Target, a TerB family tellurite resistance protein from Acetobacterium: MYLSQLDLEEKELFLDLAIYAALANNEFADKEKEIVDAYCIEMGLEKSSYEPKLELEAVLDRISKKCTKVELNMIIVEILALVRSDDTYDSLEEAFVEKIHHAFDISDEKLERIYGAINQLTSAYATLNGVIQE

Starting minibinder: SESLIEFAEIVLNHFDQGSPFAAILLIRFLDMIAGEDDPEYQELGEAIQAAMGRDYEKARELLEELLELIKEKSQ

This is the structural model for those sequences.
């Protein structure tokens, strides 16, 4: 399942959610803007204003009602990866993830599996990049 | 193909910065490449994917090669 296969409404909802995830990091840094830009490119959307169009609760409600299970799982994986981008995990990010956890009715087991996979990928890359850089 | 160039440059920037997003962005980029109707892109994309789990430096070098190929074909 690819982001490009979402319909237009789902793409816009995902983009809003990605912007909220970036804001949960307490600052909308260049790295988060580049990731939002990459999402727009993949989904064939115009460049983002980096401002959500809908309130977070409305975004979550519409995603949960409109998306298939596979679409929802893909959205969850992408958003959790974004939240983990800078290795800081504060109470604002934790509160954001908790809202997603409840709104999408994700089991604790599934959430742990997703975090485990994200951590394995990022740790392997950081180790190899450290070797390259010295 | 301008879109592919921009995406590949984002991936390379994240590789160079040691970003925790580098591998995930590369996976998204390779999914886009797999959808292209160009056998040279697909062959390099498969080579990059094969290198990812074993040799990330090799994966980066192949990604640069793919970016240069996209630039050449976009002229």
């Amino acid at each position: 399942m690819y982001l490009s296969q979402l319909d237009l409404e789902e793409k816009e909802l995902f983009l809003d959610l990605a912007i909220y995830a970036a804001l949960a990091n307490n600052e909308f840094a260049d790295k988060e803007k580049e990731i939002v830009d990459a999402y727009c490119i993949e989904m064939g959307l115009e460049k983002s204003s980096y401002e959500p169009k809908l309130e977070l609760e409305a975004v979550l409600d519409r995603i949960s009602k409109k998306c298939t299970k596979v679409e929802l799982n893909m959205i969850i994986v992408e958003i959790l990866a974004l939240v983990r981008s800078d290795d800081t995990y504060d109470s604002l990010e934790e509160a954001f993830v908790e809202k997603i956890h409840h709104a999408f009715d994700i089991s604790d087991e599934k959430l742990e599996r997703i975090y485990g996979a994200i951590n394995q990928l990022t740790s392997a890359y950081a180790t190899l990049n450290g070797v390259i850089q010295e | 193909s301008e879109s592919l160039i921009e995406f590949a440059e984002i991936v390379l920037n994240h590789f160079d910065q040691g970003s925790p997003f580098a591998a995930i962005l590369l996976i998204r980029f390779l999914d886009m490449i797999a959808g292209e109707d160009d056998p040279e892109y697909q062959e390099l994309g498969e080579a990059i994917q094969a290198a990812m789990g074993r040799d990330y430096e090799k994966a980066r070098e192949l990604l640069e090669e793919l970016l240069e190929l996209i630039k050449e074909k976009s002229q």

Every structure and binding outcome here comes from computer prediction of the complex, not from measurement.

## Design 1

Q: The starting binder has no reliable placement on the target, so Asn13 in its first helix has no contacts to report. What does Asn13Arg do?

A: Predicted affinity is higher, and this design becomes the incumbent, the best so far and the base for further changes. Arg13 forms a salt bridge with target Glu34, which may help settle the binder in place.

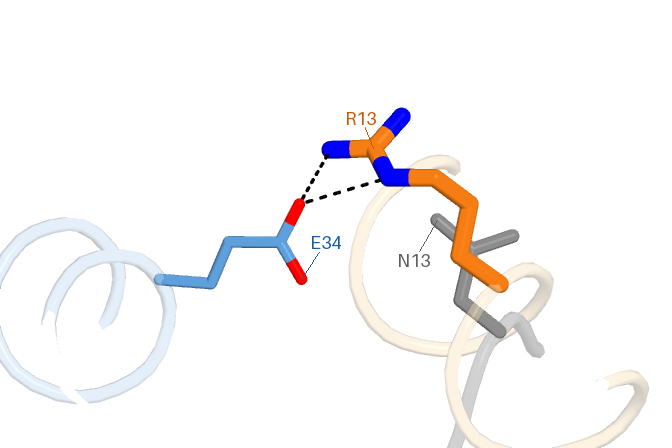
Asn13Arg beside target Glu34, with the old side chain gray, the new one orange and the target residue blue. Dashes in these pictures mark polar contacts in a single prediction; the text counts only contacts that most of the models share.

## Design 2

Q: Binder Ser3, early in helix 1, only grazes target Ile41. How does Ser3Pro fare?

A: Computed binding goes up, and the change is kept. Pro3 also just grazes Ile41. Elsewhere, binder His14 and Phe21 gain packing against target Glu34 and Glu32 respectively, while binder Tyr56 loses a hydrogen bond to target Tyr125. The benefit may be indirect, through a shift in how the binder sits.

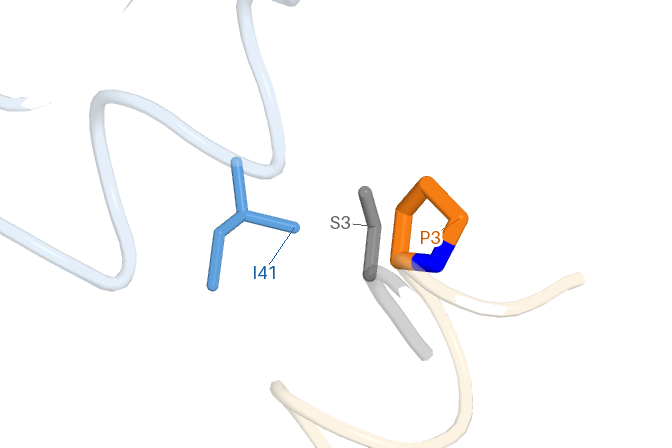
Ser3Pro beside target Ile41.

## Design 3

Q: In helix 2, binder Ile27 rests against target Leu121. What follows from Ile27Phe?

A: Predicted affinity is about the same, so the incumbent stays. Phe27 also lies against Leu121, suggesting that either hydrophobic side chain serves here.

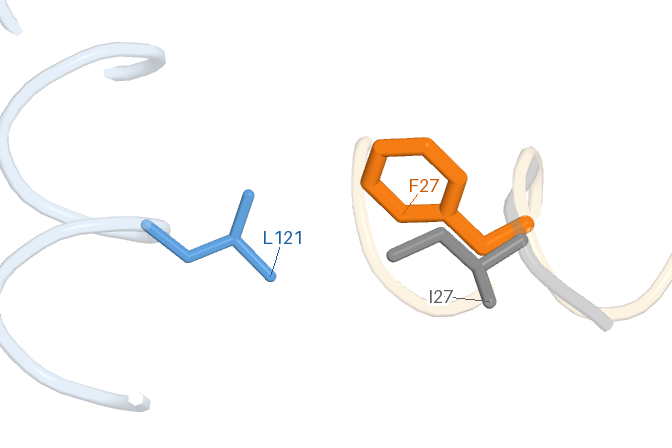
Ile27Phe next to target Leu121.

## Design 4

Q: Binder Arg28, in helix 2, forms salt bridges with target Glu42 and Glu78 and packs against the latter. What does Arg28Lys do?

A: Computed binding holds roughly level, and arginine stays. Lys28 keeps both bridges while some other contacts shift, so the positive charge is probably what matters most.

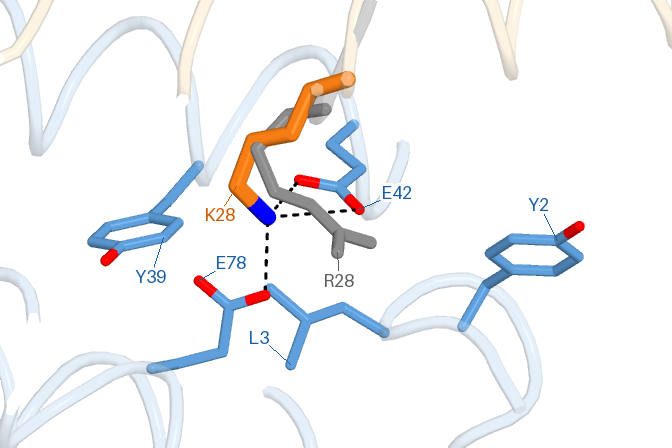
Arg28Lys among target Tyr2, Leu3, Tyr39, Glu42 and Glu78.

## Design 5

Q: Binder Asp31, in helix 2, leans on target Tyr2, while Glu46 in helix 3 has no lasting target contact. What is the effect of Asp31Thr/Glu46Ala?

A: The predicted effect is positive, and both changes carry forward. Thr31 still meets Tyr2, and Ala46 stays out of contact, so the contacts do not explain the gain. Shedding negative charge may suit this acidic target surface, but neither change can be credited alone.

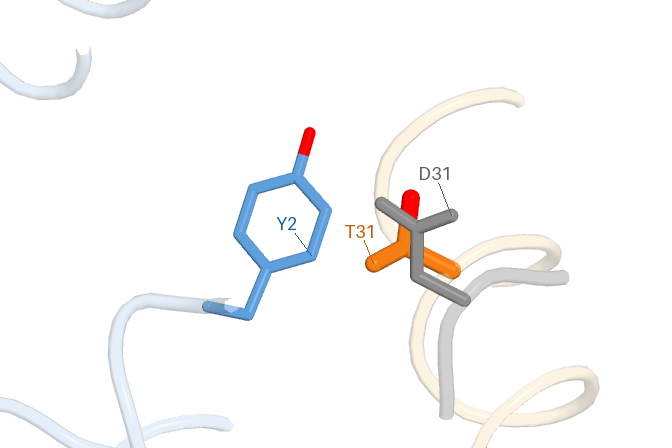
Asp31Thr beside target Tyr2.

## Design 6

Q: Binder Ala23, in helix 2, sits against target Tyr125. How does Ala23Leu compare with the incumbent?

A: It is expected to be a weaker binder and is dropped. Leu23 reaches target Leu121 as well as Tyr125, but binder Ile24 loses target Leu82, and binder Ile27 loses Leu121. The larger side chain may prop its neighbors away from the surface.

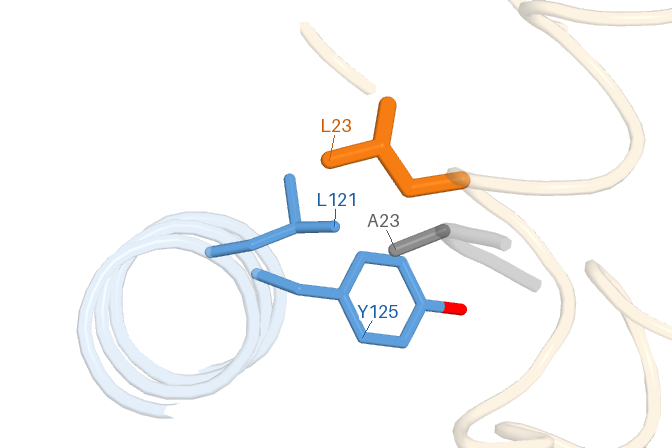
Ala23Leu with target Leu121 and Tyr125.

## Design 7

Q: Binder Arg28 now touches target Leu3 as well as bridging to Glu42 and Glu78. What happens with Arg28Asp?

A: Computed binding goes down, and the incumbent stands. Asp28 and binder Thr31 hydrogen bond to the backbone of target Met1, but the salt bridges are gone. An acid now lies near both glutamates, probably turning attraction into repulsion, which fits the tolerance for lysine.

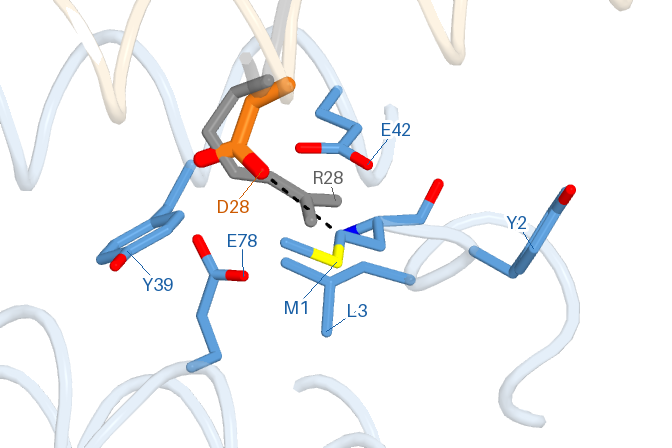
Arg28Asp among target Met1, Tyr2, Leu3, Tyr39, Glu42 and Glu78.

## Design 8

Q: Binder Phe7, in helix 1, contacts target Ala38 and Ile41. Binder Phe21, in helix 2, nestles among target Lys31, Glu32, Ile35, Leu82 and Ser85. What does Phe7Trp/Phe21Tyr do?

A: Predicted affinity is far lower, and neither change is kept. Both residues retain the old contacts; Trp7 also reaches target Glu42, and Tyr21 hydrogen bonds to target Asn25 and Glu32. However, binder Ile10 loses Ala38, and binder Glu6 approaches the like-charged target Asp37. Added bulk may displace helix 1, or the hydroxyl may be costly to bury; either change could be responsible.

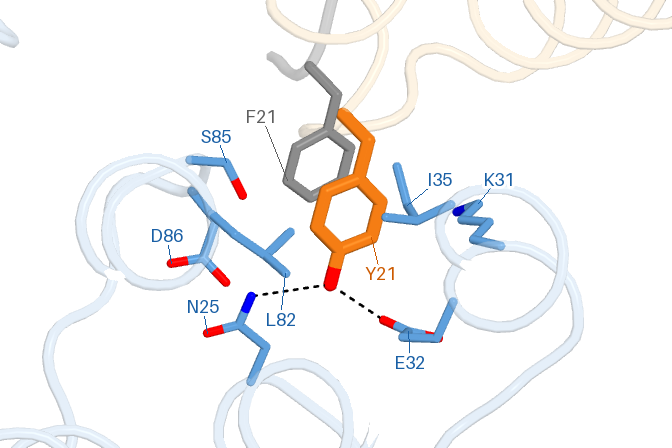
Phe21Tyr among target Asn25, Lys31, Glu32, Ile35, Leu82 and Ser85.

## Design 9

Q: Binder Phe21 occupies that same site. In helix 4, binder Tyr56 lies against target Tyr125 and Ile132, and binder Glu57 brushes Ile132. How does Phe21Met/Tyr56Met/Glu57Pro fare?

A: The predicted effect is strongly negative, so the incumbent remains. Met21 holds only target Ile35 and Ser85, Met56 keeps the tyrosine's partners, and Pro57 presses on Ile132. Binder Ile24 loses target Leu82. Proline may strain helix 4, though its effect cannot be separated from those of the lost aromatic rings.

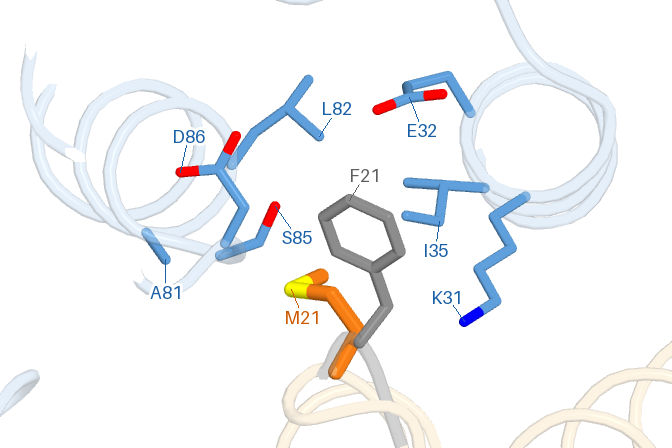
Phe21Met among target Lys31, Glu32, Ile35, Ala81, Leu82 and Ser85.

## Design 10

Q: Binder His14, in helix 1, touches target Lys31 and Glu34, hydrogen bonding to the latter. Binder Phe21 sits as before, and Ile24 in the same helix covers target Ala81 and Leu82. What comes of His14Gln/Phe21Met/Ile24Asp?

A: This design is expected to be a stronger binder and becomes the incumbent. Gln14 hydrogen bonds to Glu34 and the Lys31 backbone and touches target Ile35. Met21 fits against target Ile35, Ala81, Leu82 and Ser85, while Asp24 lies near the like-charged target Glu78. Binder Ile10 gains target Glu34 and Asp37, though binder Ala23 and Ile27 lose target Tyr125 and Leu121. Closer seating of helix 1 may outweigh the costs, but no single change is isolated. Methionine at 21 is evidently acceptable in this company.

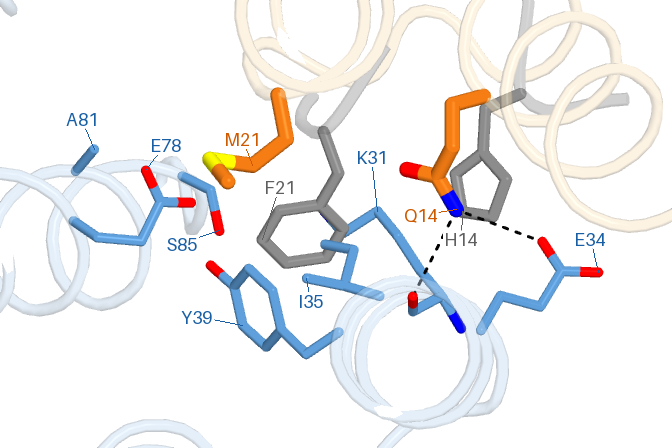
Phe21Met and His14Gln with target Lys31, Glu34, Ile35, Ala81 and Ser85.

## Design 11

Q: Binder Val11, in helix 1, makes no consistent contact with the target. What does Val11Ala do?

A: Computed binding goes down, so valine stays. Ala11 is likewise out of contact, yet binder Met21 loses target Ala81 and binder Arg28 loses its packing against target Glu78. Valine may brace the binder's own fold, holding these side chains in position.

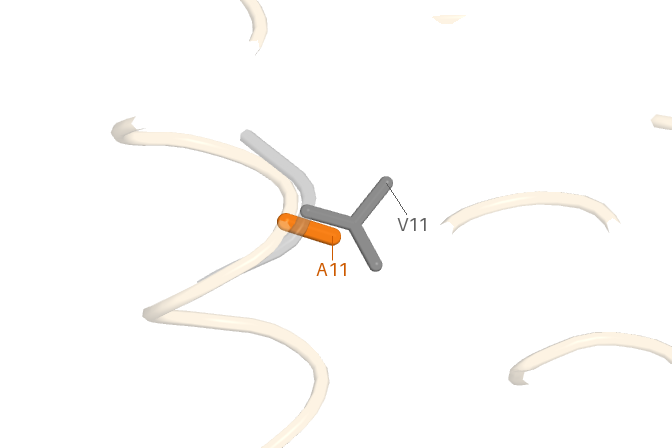
Val11Ala, with no target residue near enough to draw.

## Design 12

Q: Binder Ile10, in helix 1, spans target Glu34, Asp37 and Ala38. Binder Gln14 engages target Lys31, Glu34 and Ile35, and binder Met32, in helix 2, meets target Glu42. What is the effect of Ile10Ala/Gln14Phe/Met32Arg?

A: It is expected to be a much weaker binder and is discarded. The binder can no longer be placed reliably, so its new contacts are unknown. Losing the packing at 10 together with the hydrogen bonding at 14 could unseat helix 1, and Arg32 may also contribute.

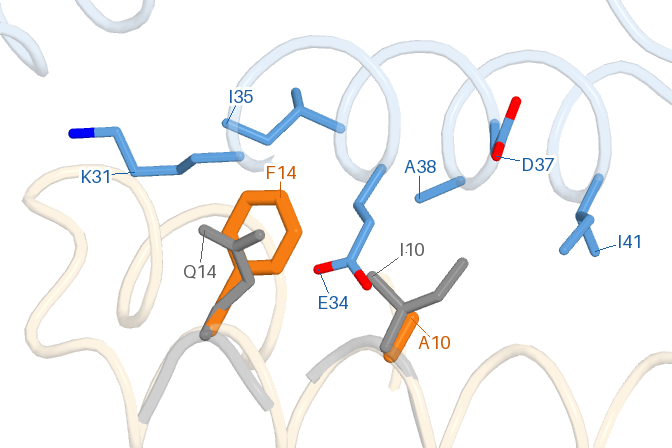
Ile10Ala and Gln14Phe laid onto the earlier design's pose, with target Lys31, Glu34, Ile35, Asp37 and Ala38.

## Design 13

Q: Binder Asp24 sits near the like-charged target Glu78, and binder Tyr56 now rests on target Tyr125 and Leu128. How does Asp24Leu/Tyr56Asp compare?

A: Predicted affinity is lower, and the incumbent holds. Leu24 contacts target Ala81 and Leu121, but Asp56 only skims Tyr125 and Leu128. Tyr125 also loses its hydrogen bond with the binder's Phe15 backbone and its contact with binder Ala22. A short acid probably suits this hydrophobic patch poorly, although Leu24 is not tested alone.

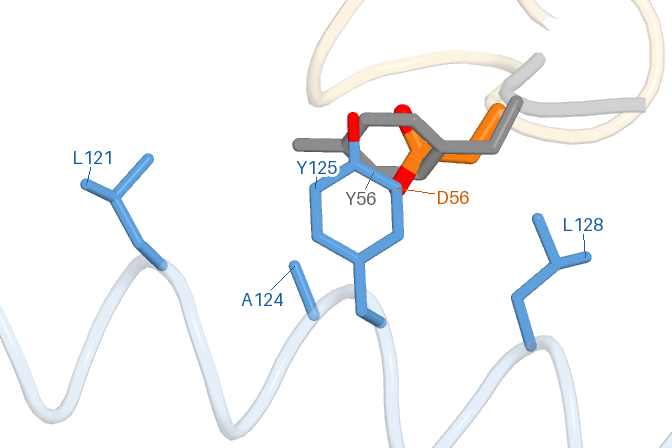
Tyr56Asp with target Leu121, Ala124, Tyr125 and Leu128.

## Design 14

Q: In helix 1, binder Phe7 contacts target Ala38 and Ile41, and binder Gln17 brushes target Lys31 and Glu34. In helix 2, binder Leu25 grazes target Ile35 and Ala38. What does Phe7Tyr/Gln17Val/Leu25Ala do?

A: The predicted effect is negative, and none of the changes is kept. Tyr7 has the same partners, Val17 has no steady ones, and Ala25 grazes only Ile35. Binder Ala23 and Arg28 gain some packing, but the Phe15 backbone loses its bond to target Tyr125. The contacts offer no clear cause; trimming Leu25 might loosen the binder's core.

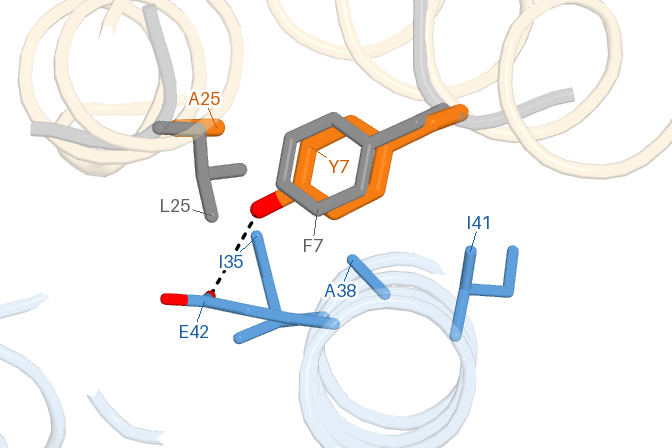
Phe7Tyr and Leu25Ala with target Ile35, Ala38, Ile41 and Glu42.

## Design 15

Q: Binder Arg13 lies along target Glu34 and forms a salt bridge with it. What happens when Arg13Asn restores the starting residue?

A: Computed binding is essentially unchanged, and the incumbent keeps arginine. Asn13 hydrogen bonds to Glu34, while binder Met21 loses target Leu82 and binder Ala22 loses target Tyr125. With binder Gln14 also holding Glu34, the salt bridge may matter less than in the first design.

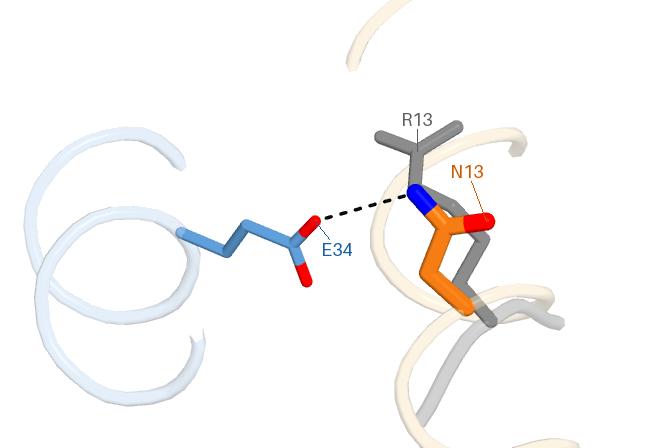
Arg13Asn beside target Glu34.

## Design 16

Q: Binder Phe15, in helix 1, and Ala22, in helix 2, both touch target Tyr125, which also hydrogen bonds to the Phe15 backbone. How does Phe15Leu/Ala22Gln fare?

A: Predicted affinity is lower, so the pair is dropped. Neither Leu15 nor Gln22 keeps a steady target contact. Releasing Tyr125 is the likely cause, though each change's share is unknown.

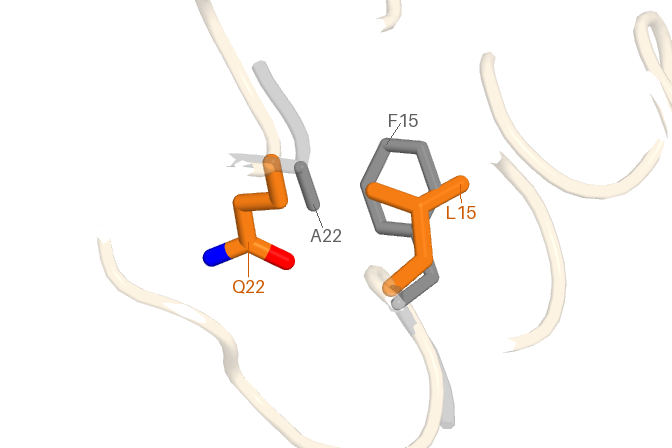
Phe15Leu and Ala22Gln, with the old binder laid onto the new pose and no target residue near enough to draw.

## What the predictions favor

Design 10 is the overall best and is expected to be a far stronger binder than the start, with a confidently modelled interface. It carries Ser3Pro/Asn13Arg/His14Gln/Phe21Met/Ile24Asp/Asp31Thr/Glu46Ala.

Final sequence: SEPLIEFAEIVLRQFDQGSPMAADLLIRFLTMIAGEDDPEYQELGAAIQAAMGRDYEKARELLEELLELIKEKSQ

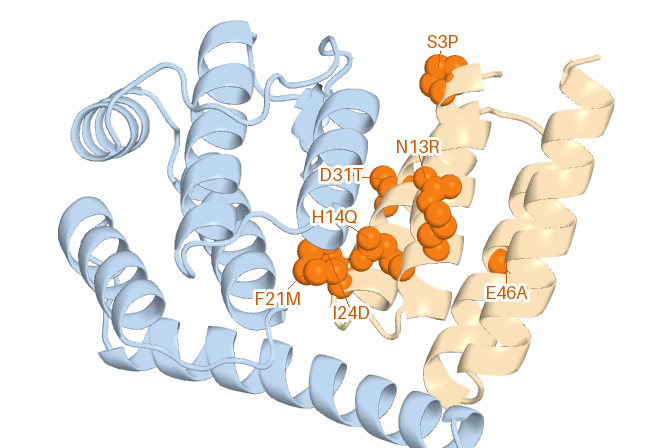
The final complex, with the target pale blue, the binder pale orange and side chains that differ from the start as orange spheres.

Along the target helix from Lys31 to Ile41, the predictions favor hydrophobic binder residues at 7 and 10, with hydrogen bond donors at 13 and 14 facing target Glu34. Binder Met21 supplies a nonpolar side chain between target Ile35, Ala81, Leu82 and Ser85. Binder position 28 calls for a positive charge, arginine or lysine, to pair with target Glu42 and Glu78. Target Tyr125 is best held by the binder's aromatic Phe15 and Tyr56 and small Ala22.

The predictions disfavor an acid at binder position 28, leucine's bulk at 23, and trimming Val11, even though it lies outside the interface. Less certainly, because these changes come in groups, they argue against larger or more polar rings at 7 and 21, proline at 57, stripping the contacts at 10 and 14, and replacing the residues that surround target Tyr125.